User: Which surface does this 64-residue minibinder cover on its target, a GntR family transcriptional regulator from Anaerococcus?

Target: MFELNPNSDTPLYMQIVEQTKLAIAKGYFRNGDKYPSVRELSRELLINQATVSKAFKELDKQGIIETKAGIGTFISFDDSKISERIKEMSKKLQDDLIEARYLGITLDEIIAMYEKAGDYNDR

Starting binder: PPPGSLPYVIARMVRLNAMARHGVDPDDERIEQSVAERLASKGLVYDFTAAEADEAMREVLAEQ

This is the structural model for those sequences.
């Protein structure tokens, strides 16, 4: 479920970003919840702090977390950053959908992909 | 999940957040253990939502 693969072509810091977003999408965290700190994740996962810190900077940039010095790291949705992120994602999806239609990917296939992205019980 | 894995870390944080939402000191190891045991009795050892942890927390507090 939350698996990190050091041998993947995906940089480890980006894997942490994606796994955090997955945890939120699956309902493990709410706005205001505490998240593991850089030091806690680094220690628990045996990943250097620079890598974890880079992941956390990206999550902060996307408006997903906030680090409060001396207190901890928290799930903290920034509506303006999230709104901008939605606009960017919508534009990218529109561009990809144009290409998908050119390549003959059907609407039914797109719907199935979307539904599958929310379903991790197929184990 | 084994200690030192991301699922283990996440599951612990989900429990601690449920404790905090219900006004329980996250350092209260007895309550944390009770919540973990309540979740485990439902088959929810490491893959559970904030809502499921809240329900377990409410049940634990009702027994106090």
């Amino acid at each position: 479920m939350f698996e990190l693969n050091p041998n993947s072509d995906t940089p480890l810091y980006m894997q942490i970003v994606e796994q955090t977003k997955l945890a939120i999408a699956k309902g493990y965290f709410r706005n205001g919840d505490k998240y593991p700190s850089v030091r806690e994740l680094s220690r628990e996962l045996l990943i250097n702090q620079a890598t974890v810190s880079k992941a956390f900077k990206e999550l902060d940039k996307q408006g997903i977390i906030e680090t409060k010095a001396g207190i901890g790291t928290f799930i903290s949705f920034d509506d303006s950053k999230i709104s901008e992120r939605i606009k960017e994602m919508s534009k990218k999806l529109q561009d990809d959908l144009i290409e998908a239609r050119y390549l003959g990917i059907t609407l039914d296939e797109i719907i199935a992909m979307y539904e599958k992205a929310g379903d991790y019980n197929d184990r | 999940p084994p200690p030192g894995s991301l699922p283990y870390v996440i599951a612990r944080m989900v429990r601690l957040n449920a404790m905090a939402r219900h006004g329980v000191d996250p350092d209260d190891e007895r309550i944390e253990q009770s919540v973990a045991e309540r979740l485990a009795s439902k088959g929810l050892v490491y893959d559970f939502t904030a809502a499921e942890a809240d329900e377990a927390m409410r049940e634990v507090l009702a027994e106090q």

Expert: It covers the target's N-terminus, the loop from G27 to P36 and the helix bearing E44 and L45, mainly with its first helix. All structures here are computer models, and each effect on binding is predicted from them, not measured.

User: Each round mutates the best design so far, the template. What do P7A, N17M and D54Q do?

Expert: P7 rests on target F2, N17 touches target D33 and hydrogen-bonds to the K34 backbone, and D54 pairs with target R30. The set is predicted to be very harmful. No reliable pose emerges, perhaps because two polar anchors go at once.

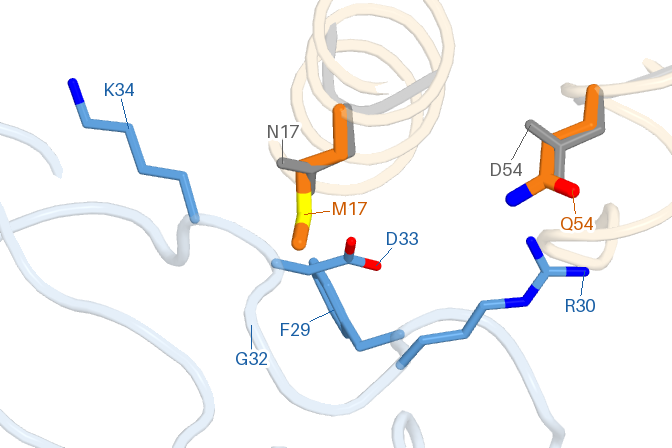
N17M and D54Q near target R30, D33 and K34, with old side chains gray, new ones orange and target residues blue. Here and below, any dashes link polar atoms that lie close in one sampled model; a bond that most other predictions lack is treated as absent in the text.

User: What about F48Y with A50T?

Expert: F48 grazes target Y28, while A50 lies against target R30 and shares a backbone hydrogen bond with G27. This pair is predicted to be strongly harmful. The binder shifts, and neither new residue holds a contact. Branched threonine may crowd the backbone pairing.

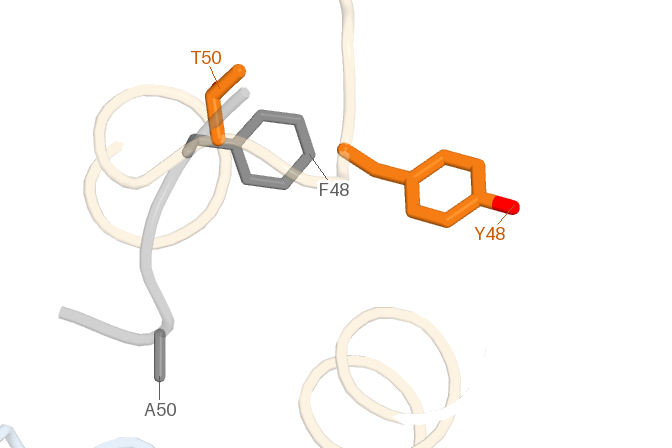
The binder mutations A50T and F48Y.

User: And P7E with V14T?

Expert: P7 touches target F2, and V14 target Y28. The predicted effect is harmless, with no real gain, so the template stays. E7 touches target M1 and F2, and T14 hydrogen-bonds to the target's Y28 backbone, possibly an even trade for nonpolar packing.

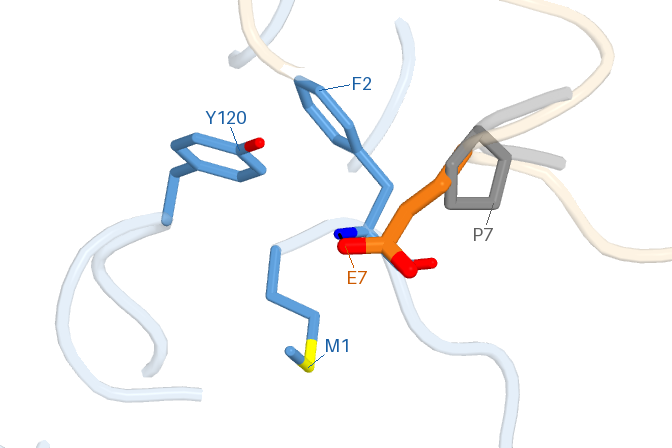
P7E beside target M1, F2 and Y120.

User: How do G4I, S5T and A51R fare?

Expert: G4 and S5, in the opening loop, skim target E44 and L45; A51, in the third helix, skims target R30. Together the mutations are predicted to be helpful, and they enter the template. Binder I10 gains target F2, while binder L6 loses F2 and Q19. The new side chains hardly touch the target, so their contacts don't explain the gain.

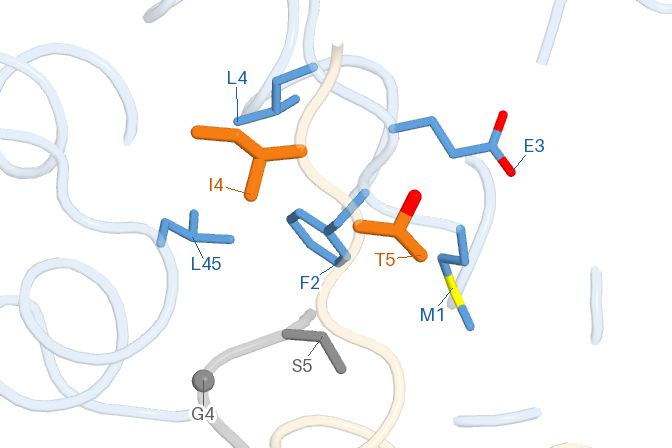
G4I and S5T near target M1 to L4 and L45.

User: What does M13Q do alone?

Expert: M13, in the first helix, sits against target F29, K34, Y35 and P36. Glutamine is predicted to be helpful and is kept. It retains those neighbors, and binder V14 gains target F29. A neutral amide of similar length may better suit this partly polar loop.

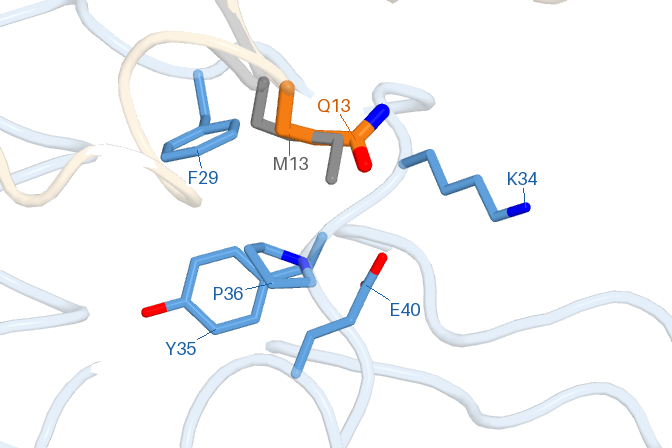
M13Q among target F29, K34, Y35 and P36.

User: Suppose V9I comes with the reversals Q13M and R51A?

Expert: V9 touches target P36, E40 and E44, Q13 occupies that loop site, and R51 brushes target R30. The combination is predicted to be very harmful. I9 lacks the E40 contact, and binder L6 changes partners. Undoing the glutamine probably contributes, though the other mutations may too.

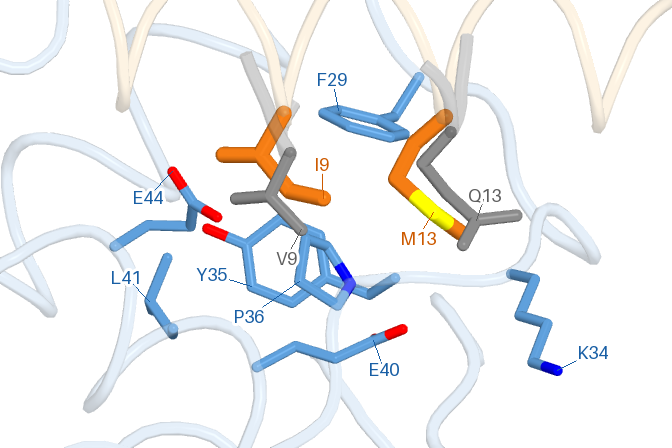
Q13M and V9I with target F29, Y35, P36, E40 and E44.

User: And the single reversal T5S?

Expert: T5 only brushes target M1. Serine is predicted to be harmless but no better, so threonine stays. The faint contact persists, suggesting that threonine's extra methyl mattered little in the earlier gain.

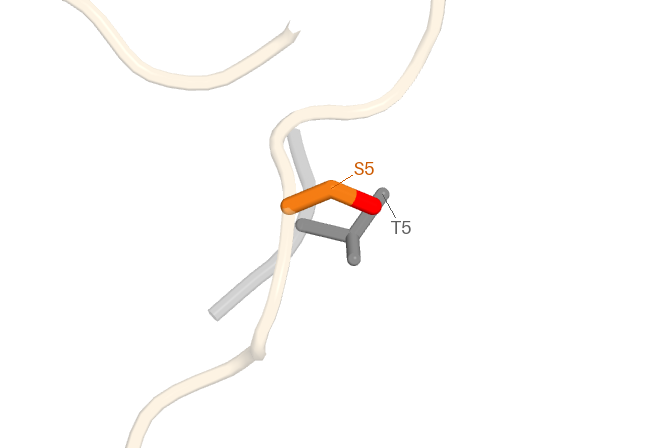
The binder mutation T5S.

User: What happens with A50N?

Expert: A50 bonds to the backbone of target G27 and leans on R30. Asparagine here is predicted to be severely harmful. The backbone bond survives, but the R30 packing goes. Along with the threonine variant, this suggests room for only a small side chain.

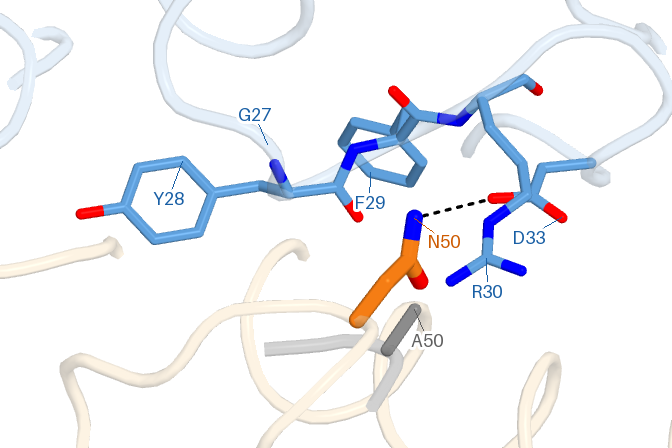
A50N beside target G27, Y28 and R30.

User: How about P1Q and L16R?

Expert: Neither original residue has a lasting target contact. The pair is predicted to be harmless, leaving the template unchanged. Q1 grazes target Y120, and R16 approaches the similarly positive target K34, perhaps with enough exposure to water to soften the repulsion.

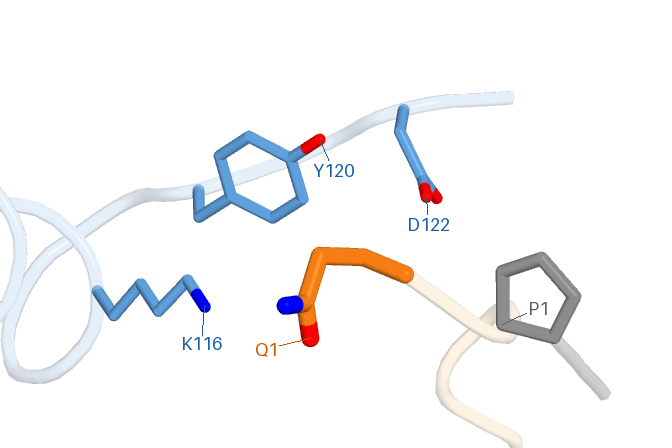
P1Q near target K116, Y120 and D122.

User: What comes of I4R with D47N?

Expert: I4 scarcely reaches target M1, while loop residue D47 touches and hydrogen-bonds to target Y28. This round is predicted to be helpful and becomes the template. R4 engages target E44 through a salt bridge, packing and a backbone hydrogen bond, and N47 preserves the Y28 interactions. The new charge pair is a plausible cause, but neither mutation is tested alone.

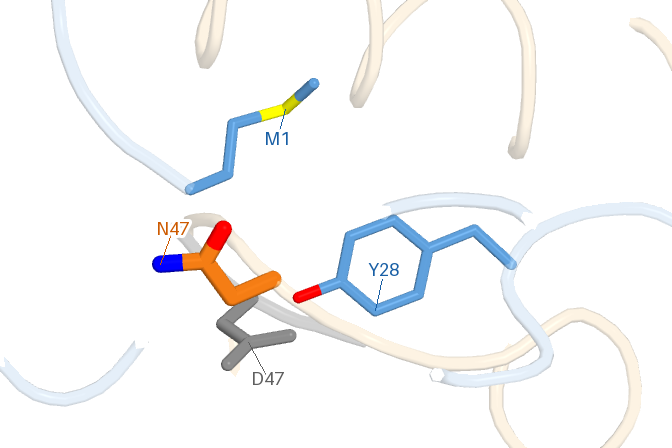
D47N beside target M1 and Y28.

User: And N17W?

Expert: N17 lies against target D33 and K34, bonding to the latter's backbone. Tryptophan is predicted to be highly harmful. No dependable pose results; the bulky ring probably cannot reproduce the small amide's bond.

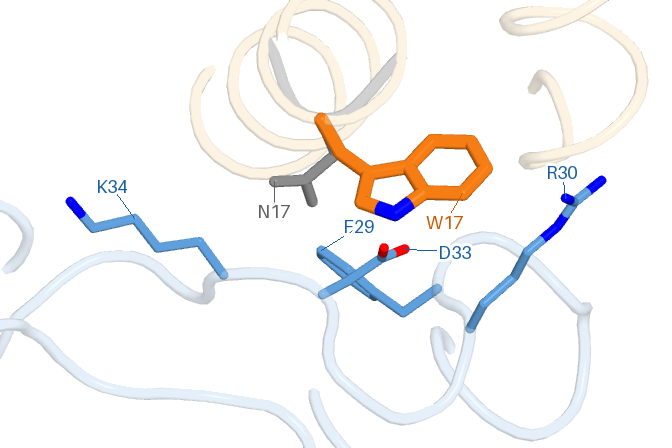
N17W with target F29, R30, D33 and K34.

User: What about L6N, N17Q and R21E together?

Expert: L6 nestles against target M1, L4 and Q19, N17 holds the target's K34 backbone, and R21 pairs with target D33 near R30. The trio is predicted to be very harmful. Its placement is uncertain, and lost hydrophobic packing, an overlong amide or an acid facing D33 could each be responsible.

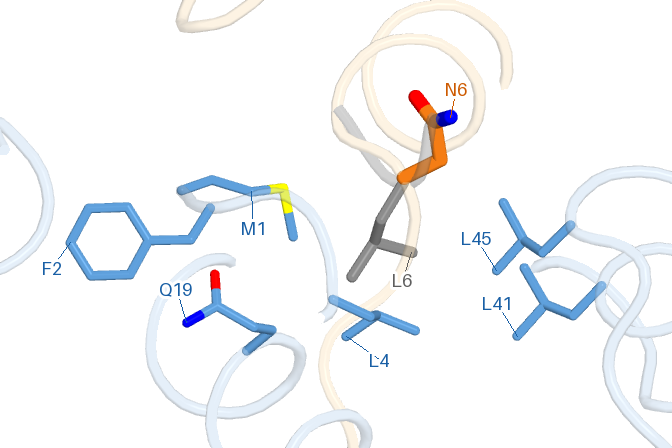
L6N near target M1, F2, L4, Q19 and L45.

User: How do P3H and T49W turn out?

Expert: Both sit in loops, P3 against target L45 and L46, and T49 against target G27. The predicted effect is strongly harmful. W49 reaches target G27, Y28 and R123, but H3 holds nothing, and binder L6 leaves target M1 and L4. The added bulk may not repay that disturbance.

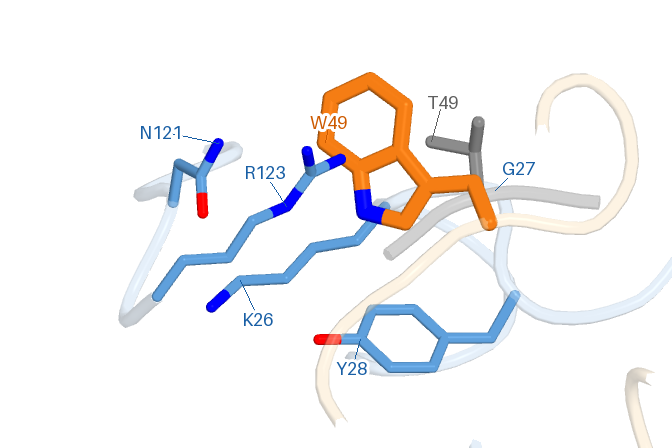
T49W beside target G27, Y28 and R123.

User: What does N17V do?

Expert: N17 offers its amide to the target's K34 backbone. Valine is predicted to be very harmful, with no trustworthy pose. Its compact side chain cannot hydrogen-bond, which suggests this site needs polarity as well as fit.

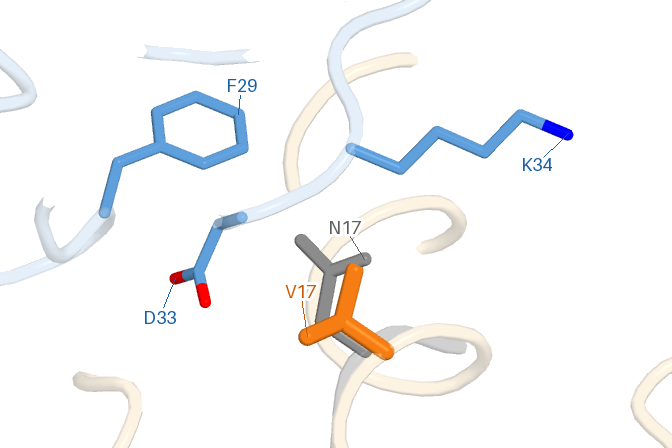
N17V with target F29, D33 and K34.

User: And R21N with N47E?

Expert: R21 forms a salt bridge with target D33, and N47 bonds to target Y28. These mutations are predicted to be harmful, though less drastically. N21 merely skims target R30; E47 still touches Y28 but bonds to the target's M1 backbone instead. Either lost interaction could account for it.

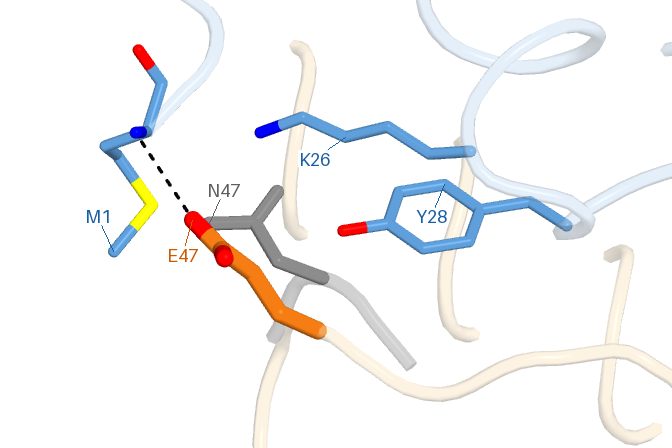
N47E near target M1, K26 and Y28.

User: What about L6R?

Expert: L6 fits against target M1, L4 and Q19. Arginine is predicted to be severely harmful. It only grazes target E44, and binder R12 loses its salt bridge to target E40. A charge probably suits that largely nonpolar patch poorly.

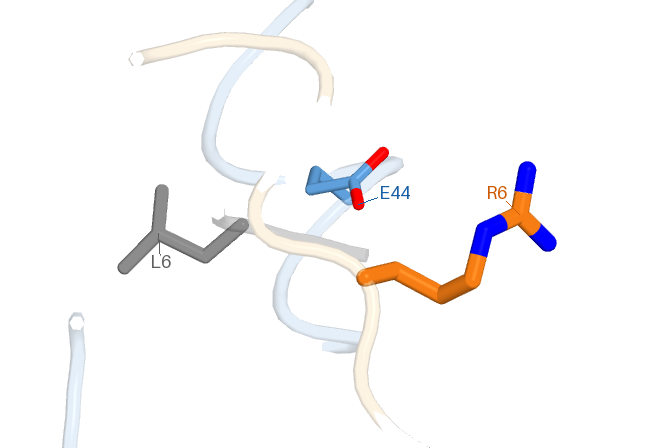
L6R with target E44.

User: How do P7N and D54E fare?

Expert: P7 covers target M1, F2 and E3, and D54 pairs with target R30. Changing both is predicted to be very harmful. Yet E54 keeps the salt bridge and N7 bonds to the target's F2 backbone. Nearby packing rearranges, but the contacts give no clear explanation.

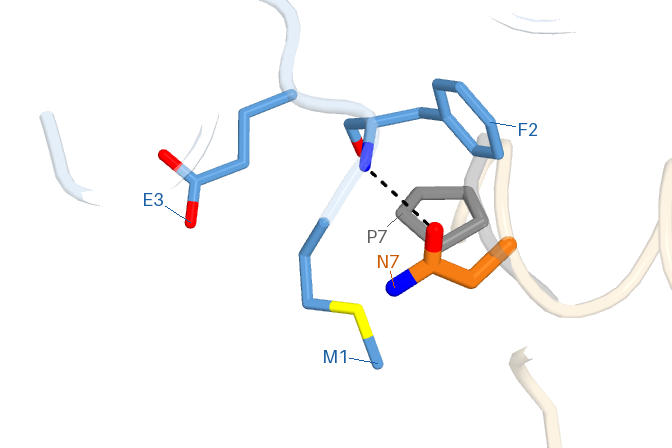
P7N beside target M1, F2 and E3.

User: And Q13E?

Expert: Q13 rests on target F29, K34, Y35 and P36. Glutamate is predicted to be strongly harmful. It keeps those neighbors but brings a negative charge near target E40. Since its shape is almost unchanged, repulsion or the cost of burying a charge is the likely reason.

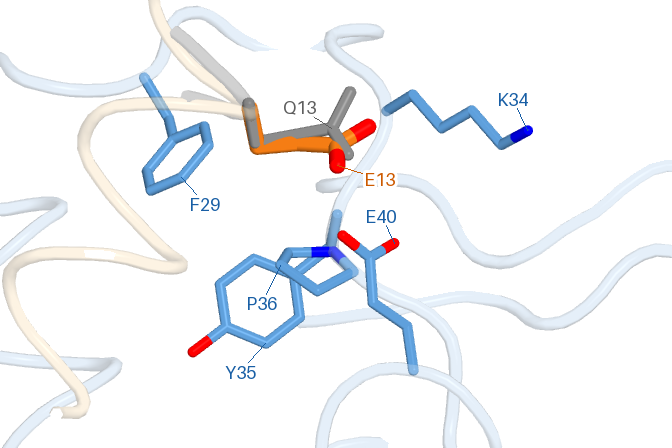
Q13E among target F29, K34, Y35, P36 and E40.

User: Which design is best overall?

Expert: The template carrying G4R, S5T, M13Q, D47N and A51R relative to the start. It is predicted to be far better than the starting binder, with a confidently modelled interface.

Its sequence: PPPRTLPYVIARQVRLNAMARHGVDPDDERIEQSVAERLASKGLVYNFTAREADEAMREVLAEQ

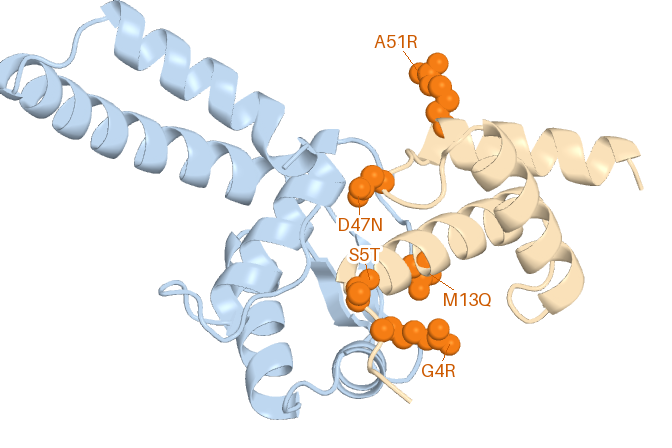
The final complex, with the target pale blue, the binder pale orange and side chains that differ from the start as orange spheres.

User: What does this target want from a binder?

Expert: The predictions favor a helix with hydrophobic L6 against the target's N-terminus, neutral Q13 on the target's F29 to P36 loop, and N17 bonding to that loop's backbone. Further along the binder, they favor small A50 against target G27 and R30. Single mutations support each of these choices.

Less directly, they favor nonpolar packing by binder V9 and I10, a hydrogen bond from binder position 47 to target Y28, and salt bridges from binder R4, R12, R21 and D54 to target E44, E40, D33 and R30, respectively. Binder positions 1, 5 and 16 appear more tolerant. The changes to avoid are a charge at 6, an acid at 13, a hydrophobic replacement at 17 and a larger side chain at 50.